Interviewer: The target is a DUF1433 domain-containing protein from Priestia: MSDQELAEQHGKKMKPAIKKLLKEQDINHFITSIHFEDDIYINPMGHIIVDGYVNNDPKYSFSADLLMTSKEVGSLSTSPELSEKFIDKDEEARLLKEAEEEDKQNSGK

The starting nanobody, numbered sequentially rather than by an antibody scheme, is: DVQLQASGGGSVQAGGSLRLSCVASQNTSLFKYVGWYRQVPGSQRERVALIYGVFEFYAGSVEGRFTISRDNAKNSIYLQMNNLKPEDSAVYYCRANSRGSYWGQGTQVTVSS

Backbone model:
């Protein structure tokens, strides 16, 4: 099999793992459907790329980066619009408030 | 306690590139998440990029231009910044573990037009 054919076979096998990761990150229950793009390809660094989007809207896109030798997803990037749906905003607000309070203490010294 | 040391800032012309580094005092594989924030004077820190498990999140203003990465063998977190714009000028901070009270010291990035 060609490298491209092997990549397509591996990428298709990894779709359930990608779905699981997306659903686990979906702490706000935003996702109603997941669509994978048909084109599975090898990037210049030799990684297998599986792209898709959620909720029938390409604005909410994702890209999974896979290695042929791994049964795990290497990385999974999301569009900024989709990422915002996955962020724990209460935790981030607390973190930013802590940084602001530390800045006030340090400037008052 | 986790100590974070950020470096790699500097001055560059618009369109240029910089690579920020953050070295942690503990193995970075132990962190719940790692990320980069930036701050201009008078504003709250804003999220630039975040790794949470296998996920990589980017602010819309940097998507396609910046790449966050982690090298656990070097206890390091990186931000590759390409096609820099004057609007990217800020102090950049790295952060690990959302429940910690400490940030790394910032590194200044200045992009001139």
């Amino acid at each position: 099999m060609s490298d491209q054919e092997l990549a397509e076979q591996h990428g298709k096998k990894m779709k359930p793992a990608i779905k699981k990761l997306l659903k686990e990150q979906d702490i706000n229950h935003f996702i109603t459907s997941i669509h994978f793009e048909d084109d599975i390809y090898i990037n210049p660094m030799g990684h297998i790329i599986v792209d898709g989007y959620v909720n029938n809207d390409p604005k909410y896109s994702f890209s999974a980066d896979l290695l042929m030798t791994s049964k795990e997803v290497g990385s999974l990037s999301t569009s900024p619009e989709l990422s915002e749906k996955f962020i724990d905003k209460d935790e981030e607000a607390r973190l930013l408030k802590e940084a602001e309070e530390e800045d006030k203490q340090n400037s008052g010294k | 306690d986790v100590q974070l040391q950020a470096s790699g800032g500097g001055s560059v012309q618009a369109g240029g590139s910089l690579r920020l580094s953050c070295v942690a005092s503990q193995n970075t594989s132990l962190f719940k998440y790692v990320g980069w924030y930036r701050q201009v004077p008078g504003s709250q820190r804003e999220r630039v990029a975040l790794i949470y498990g296998v996920f990589e999140f980017y602010a819309g203003s940097v998507e396609g231009r910046f790449t966050i990465s982690r090298d656990n063998a070097k206890n390091s977190i990186y931000l590759q910044m390409n096609n820099l714009k004057p609007e990217d000028s800020a102090v950049y901070y790295c952060r690990a573990n959302s429940r910690g009270s400490y940030w790394g010291q910032g590194t200044q990035v200045t992009v001139s037009s």

Designer: Every structure and binding change here is a model's prediction, not a measurement.

Interviewer: The first round is E56→L, in CDR2, where the binder's backbone hydrogen-bonds to target L76 and T78. What happens?

Designer: The variant is more likely to bind, by the model, and becomes the parent sequence. Those backbone bonds persist, so the gain may come from shedding a charge beside the target's strand.

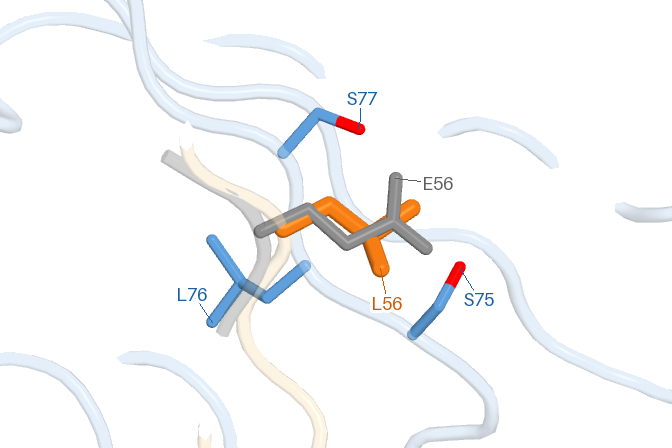
E56→L near target S75, L76 and S77, with the old side chain gray, the new orange and target residues blue. Here and below, any dashes link polar atoms that lie close in one sampled model; the discussion ignores those that don't recur across predictions.

Interviewer: And N97→L, in CDR3? The asparagine only grazes target E91.

Designer: The calculation strongly disfavors it. Leucine grazes E91 too, so the contacts don't explain the drop.

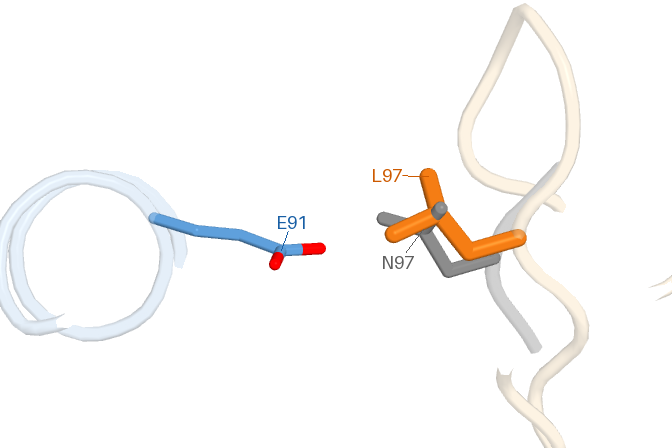
N97→L beside target E91.

Interviewer: Next is F55→L + L56→S. The phenylalanine rests against target L21, L22, Q25, L76 and T78, while L56 pairs with the strand.

Designer: It is predicted to be very damaging. L55 reaches target F86 but loses L21, L22 and T78, and S56 drops the backbone bond to T78. Either swap could be responsible.

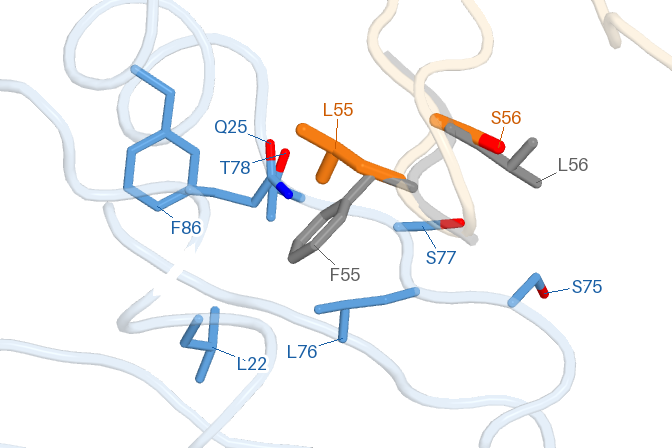
F55→L + L56→S among target L22, Q25, L76, T78 and F86.

Interviewer: What about L50→Y + Y58→V, in CDR2? L50 brushes target I87, and Y58 brushes target P80 and S83.

Designer: Binding is far less likely, by the model, which cannot place the nanobody reliably. These residues might support the loop's shape despite their light contact.

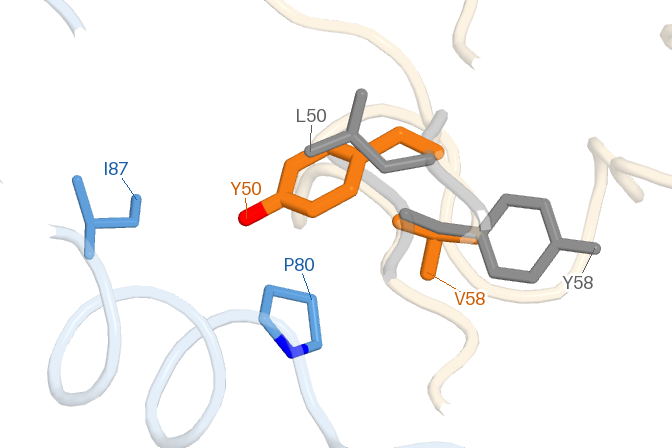
L50→Y + Y58→V near target P80 and I87.

Interviewer: In Y52→L + F57→K, both original rings meet target Q25, and F57 also covers target S83, F86 and I87.

Designer: That pair is heavily disfavored by the calculation, and its placement is uncertain. Lysine's charge may suit that largely nonpolar patch poorly, though it isn't tested alone.

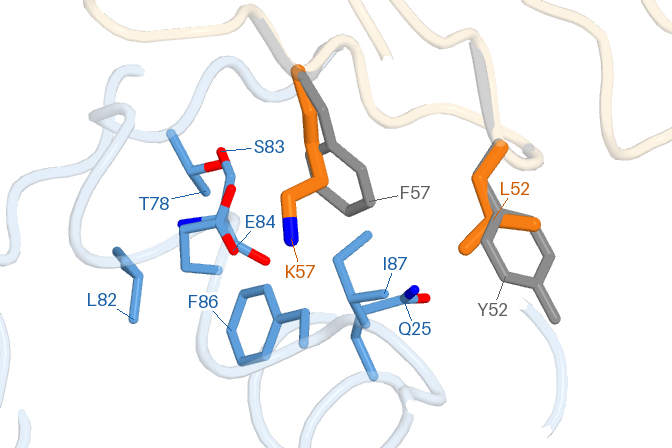
Y52→L + F57→K, overlaid on the earlier design's pose, near target Q25, S83, F86 and I87.

Interviewer: How does S101→L fare? This CDR3 serine sits against target L95.

Designer: The model makes it less likely to bind. Leucine meets the same residue and gains no partner, so it may simply be too bulky.

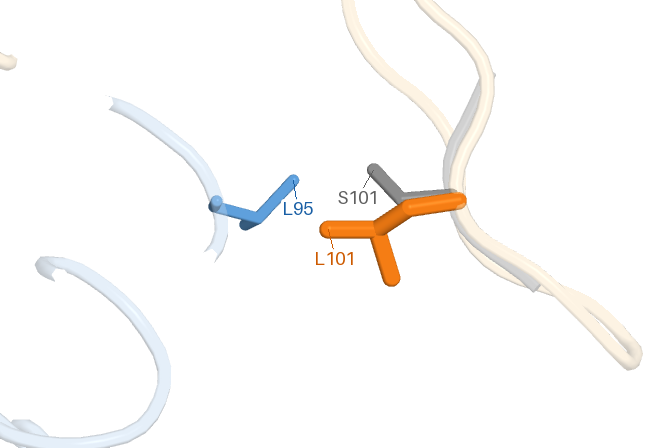
S101→L beside target L95.

Interviewer: Take F57→Y + Y58→E, changing the ring against target F86 and I87 and the neighbor that brushes target P80 and S83.

Designer: The predicted damage is large. Y57 keeps only S83, and the binder's E63 leaves P80. The added hydroxyl or the new charge could be unsettling this stretch.

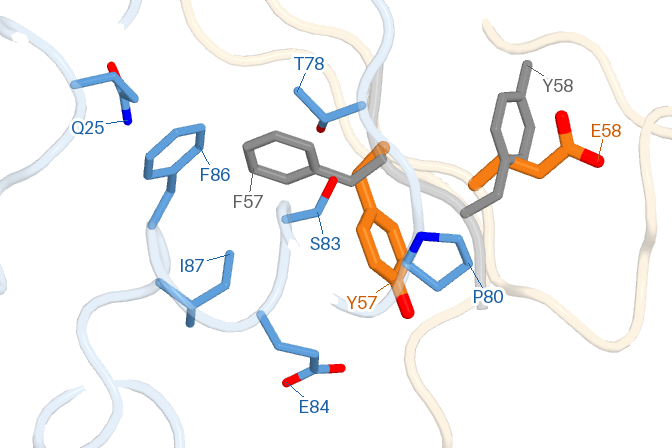
F57→Y + Y58→E near target P80, S83, F86 and I87.

Interviewer: Then V54→L + F57→A + A59→Y. V54 touches target L21 and bonds to L76's backbone, F57 covers its patch, and A59 skims target P80.

Designer: By the model, this is much less likely to bind. L54 keeps valine's contacts and Y59 reaches target S83, E84 and I87, but A57 hardly touches anything. Uncovering target F86 may outweigh the additions.

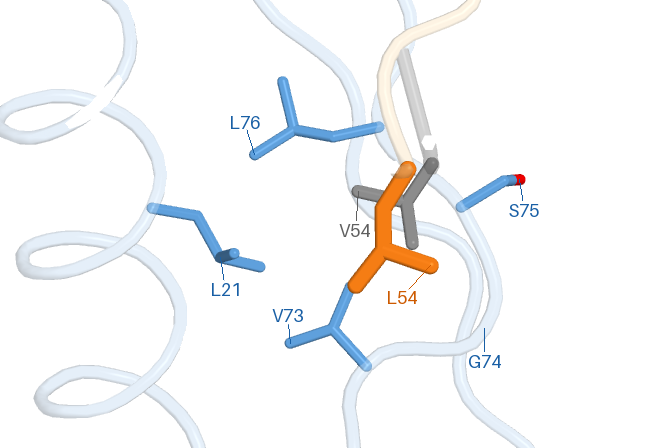
V54→L near target L21, G74, S75 and L76.

Interviewer: And F55→L + F57→N, replacing the rings that span target L21, L22, F86 and I87?

Designer: The calculation comes down hard against it and finds no dependable arrangement. Together, the swaps probably remove too much nonpolar surface.

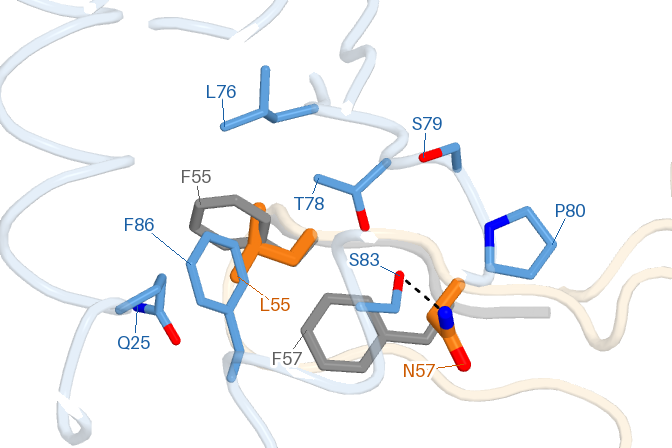
F55→L + F57→N near target Q25, L76, T78 and F86.

Interviewer: What of L56→P + F57→Y + R95→K? L56 pairs with the strand, F57 meets target F86, and CDR3's R95 leans on target L95.

Designer: This is predicted to be severely damaging, with the binder's position unresolved. Proline lacks the backbone NH used in strand pairing, making it one suspect.

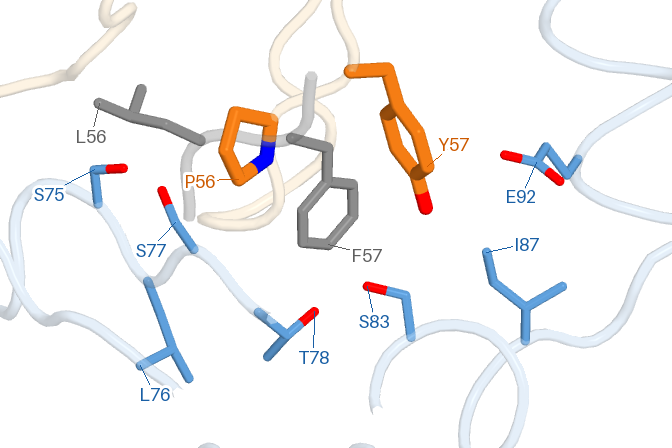
L56→P + F57→Y near target L76, T78, S83 and I87.

Interviewer: Consider V54→T + R95→W, whose original side chains touch target L21 and L95, respectively.

Designer: The pair is far less likely to bind, by the model. Tryptophan keeps L95, but threonine loses L21. The binder's L56 also loses its bond to target L76, and F57 leaves target Q25 and F86. A polar group at 54 may loosen the loop.

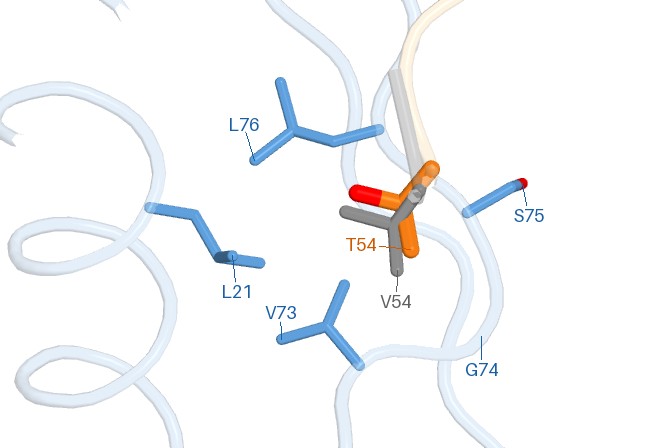
V54→T near target L21, V73 and L76.

Interviewer: Now V54→P + F57→M + Y58→R, at the residues facing target L21, F86 and P80, respectively.

Designer: The calculation disfavors it. P54 preserves valine's contacts, M57 keeps target Q25, S83 and F86 but not I87, and R58 remains peripheral. The contacts single out no clear cause.

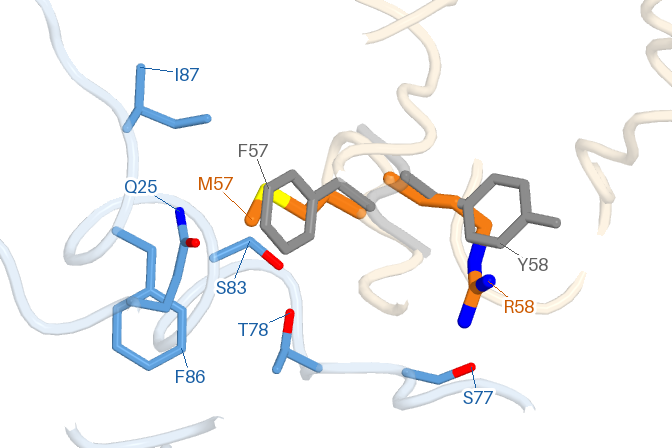
F57→M + Y58→R near target Q25, S77, S83, F86 and I87.

Interviewer: How about Y52→Q + F57→M? Both rings lie against target Q25, with F57 extending to S83, F86 and I87.

Designer: This pair is predicted to be advantageous and becomes the parent sequence. Q52 hydrogen-bonds to Q25, while M57 holds S83 and F86. An amide partner beside a flexible nonpolar chain plausibly suits this mixed surface, though neither swap is isolated.

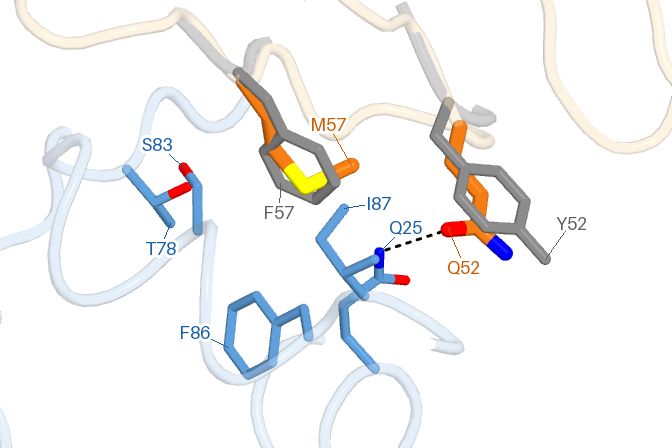
Y52→Q + F57→M near target Q25, S83 and F86.

Interviewer: What does S101→A do, where serine touches target L95?

Designer: It is predicted to be tolerated, with no real change, and isn't adopted. Alanine keeps the contact, suggesting the hydroxyl is dispensable.

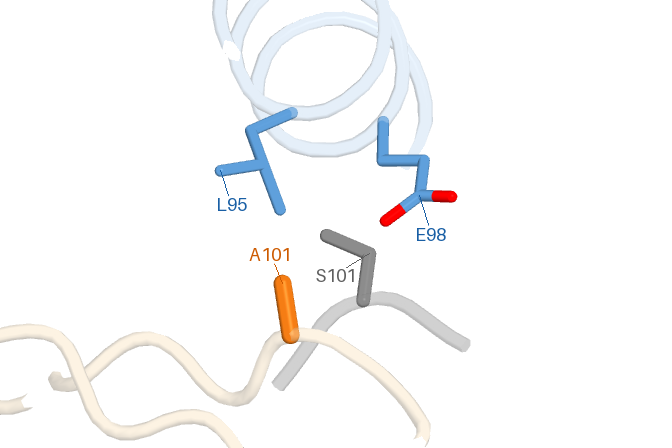
S101→A near target L95 and E98.

Interviewer: Next, F55→V + A59→V + S101→T. F55 now touches target F86 alongside its earlier partners, A59 skims target P80, and S101 meets target L95.

Designer: Binding is about equally likely, by the model, so the parent sequence stays. V55 retains only target Q25 and L76, V59 stays marginal, and T101 keeps L95. The binder's Q52 nestles against Q25 and L56 gains a backbone bond to target T78, perhaps compensating.

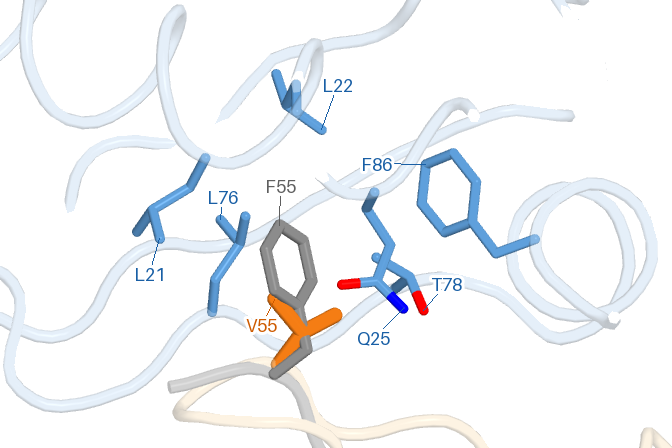
F55→V among target L21, L22, Q25, L76, T78 and F86.

Interviewer: And V54→T + F55→L? Both original residues touch target L21, and F55 also reaches L22.

Designer: The calculation sharply disfavors it. Neither replacement reaches those leucines, and the binder's M57 loses target F86. Weaker hydrophobic contact is a likely cause.

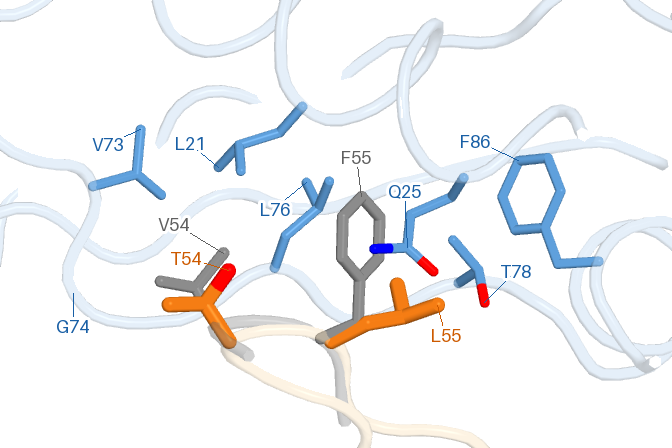
V54→T + F55→L near target L21, L76 and F86.

Interviewer: Then Y33→D + N97→L + S101→A. CDR1's Y33 and CDR3's N97 graze target E91, and S101 touches target L95.

Designer: The combination is favored by the calculation and becomes the parent sequence. D33 makes no lasting contact, while L97 joins A101 against L95. Since N97→L alone was predicted to be very damaging, its companions may make room for leucine to reach that nonpolar partner.

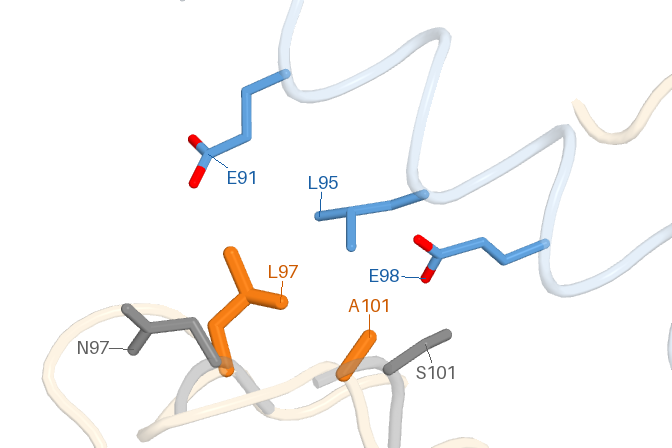
N97→L + S101→A near target E91, L95 and E98.

Interviewer: What about F55→L alone, where the ring spans target L21, L22, Q25, L76, T78 and F86?

Designer: It is less likely to bind, by the model. Leucine misses L21 and L22, and the binder's M57 trades target F86 for I87. The ring's reach seems useful, although valine was tolerated alongside other swaps.

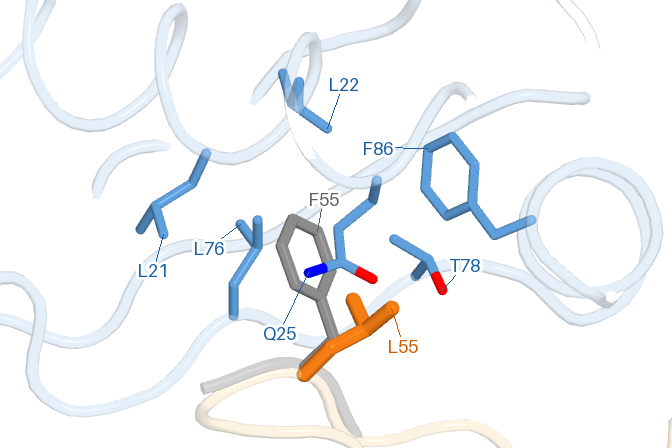
F55→L among target L21, L22, Q25, L76, T78 and F86.

Interviewer: Consider F55→Y + Y58→I + A59→T. F55 fills that same site, while Y58 and A59 brush target P80.

Designer: The prediction is for heavy damage. Y55 hydrogen-bonds to target T78 and S83 but leaves L21, L22 and L76, while I58 and T59 stay peripheral. The binder's L56 loses its bond to T78, and its R47 nears the similarly charged target K89. The hydroxyl may pull the ring out of place, but the other swaps could contribute.

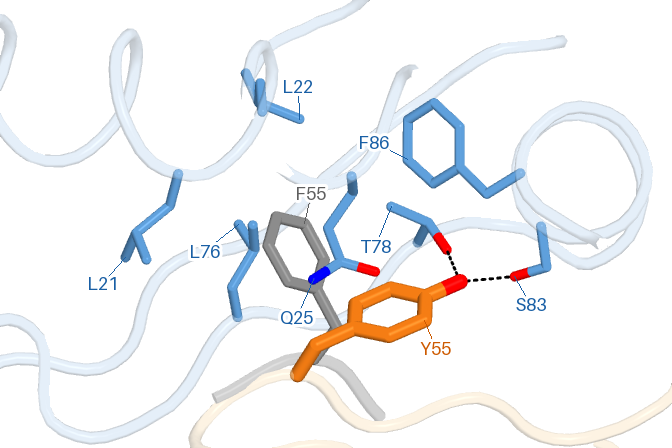
F55→Y among target L21, L22, L76, T78 and S83.

Interviewer: Which design comes out best overall?

Designer: The one carrying Y33→D + Y52→Q + E56→L + F57→M + N97→L + S101→A. It is far more likely to bind than the start, by the model, and its interface is confidently predicted: DVQLQASGGGSVQAGGSLRLSCVASQNTSLFKDVGWYRQVPGSQRERVALIQGVFLMYAGSVEGRFTISRDNAKNSIYLQMNNLKPEDSAVYYCRALSRGAYWGQGTQVTVSS

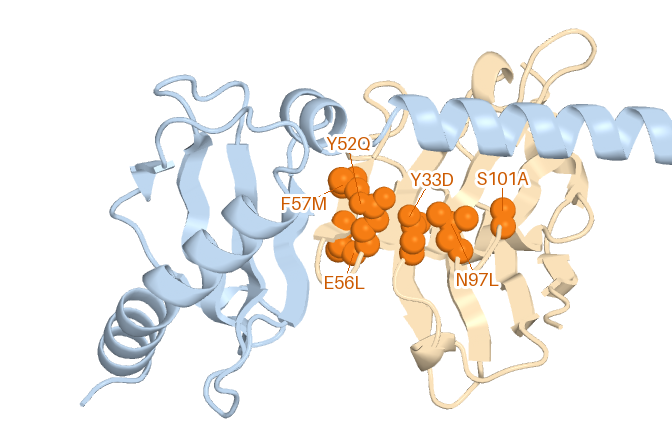
The final complex, with the target pale blue, the binder pale orange and changed side chains as orange spheres.

Interviewer: So what does this target want from a binder?

Designer: The predictions favor a CDR2 that pairs its backbone with target L76 and T78 and presents nonpolar side chains. On the binder, that means valine at 54 against target L21, phenylalanine at 55 reaching target L21, L22 and F86, and leucine rather than glutamate at 56. Methionine at 57 is favored together with glutamine at 52, which bonds to target Q25.

In CDR3, they favor a small residue at 101 beside target L95, and leucine at 97 only in company with D33 and A101. Framework contacts are never swapped, but the model has R45 forming a salt bridge with target D103, R47 with target E84 and E92, and Y37 and W103 against target L96.

The predictions count against leucine at 55 or 101. They also disfavor every combination with threonine at 54, tyrosine at 55, serine or proline at 56, a polar or tiny residue at 57, or a replacement for Y58, although those swaps are never judged alone.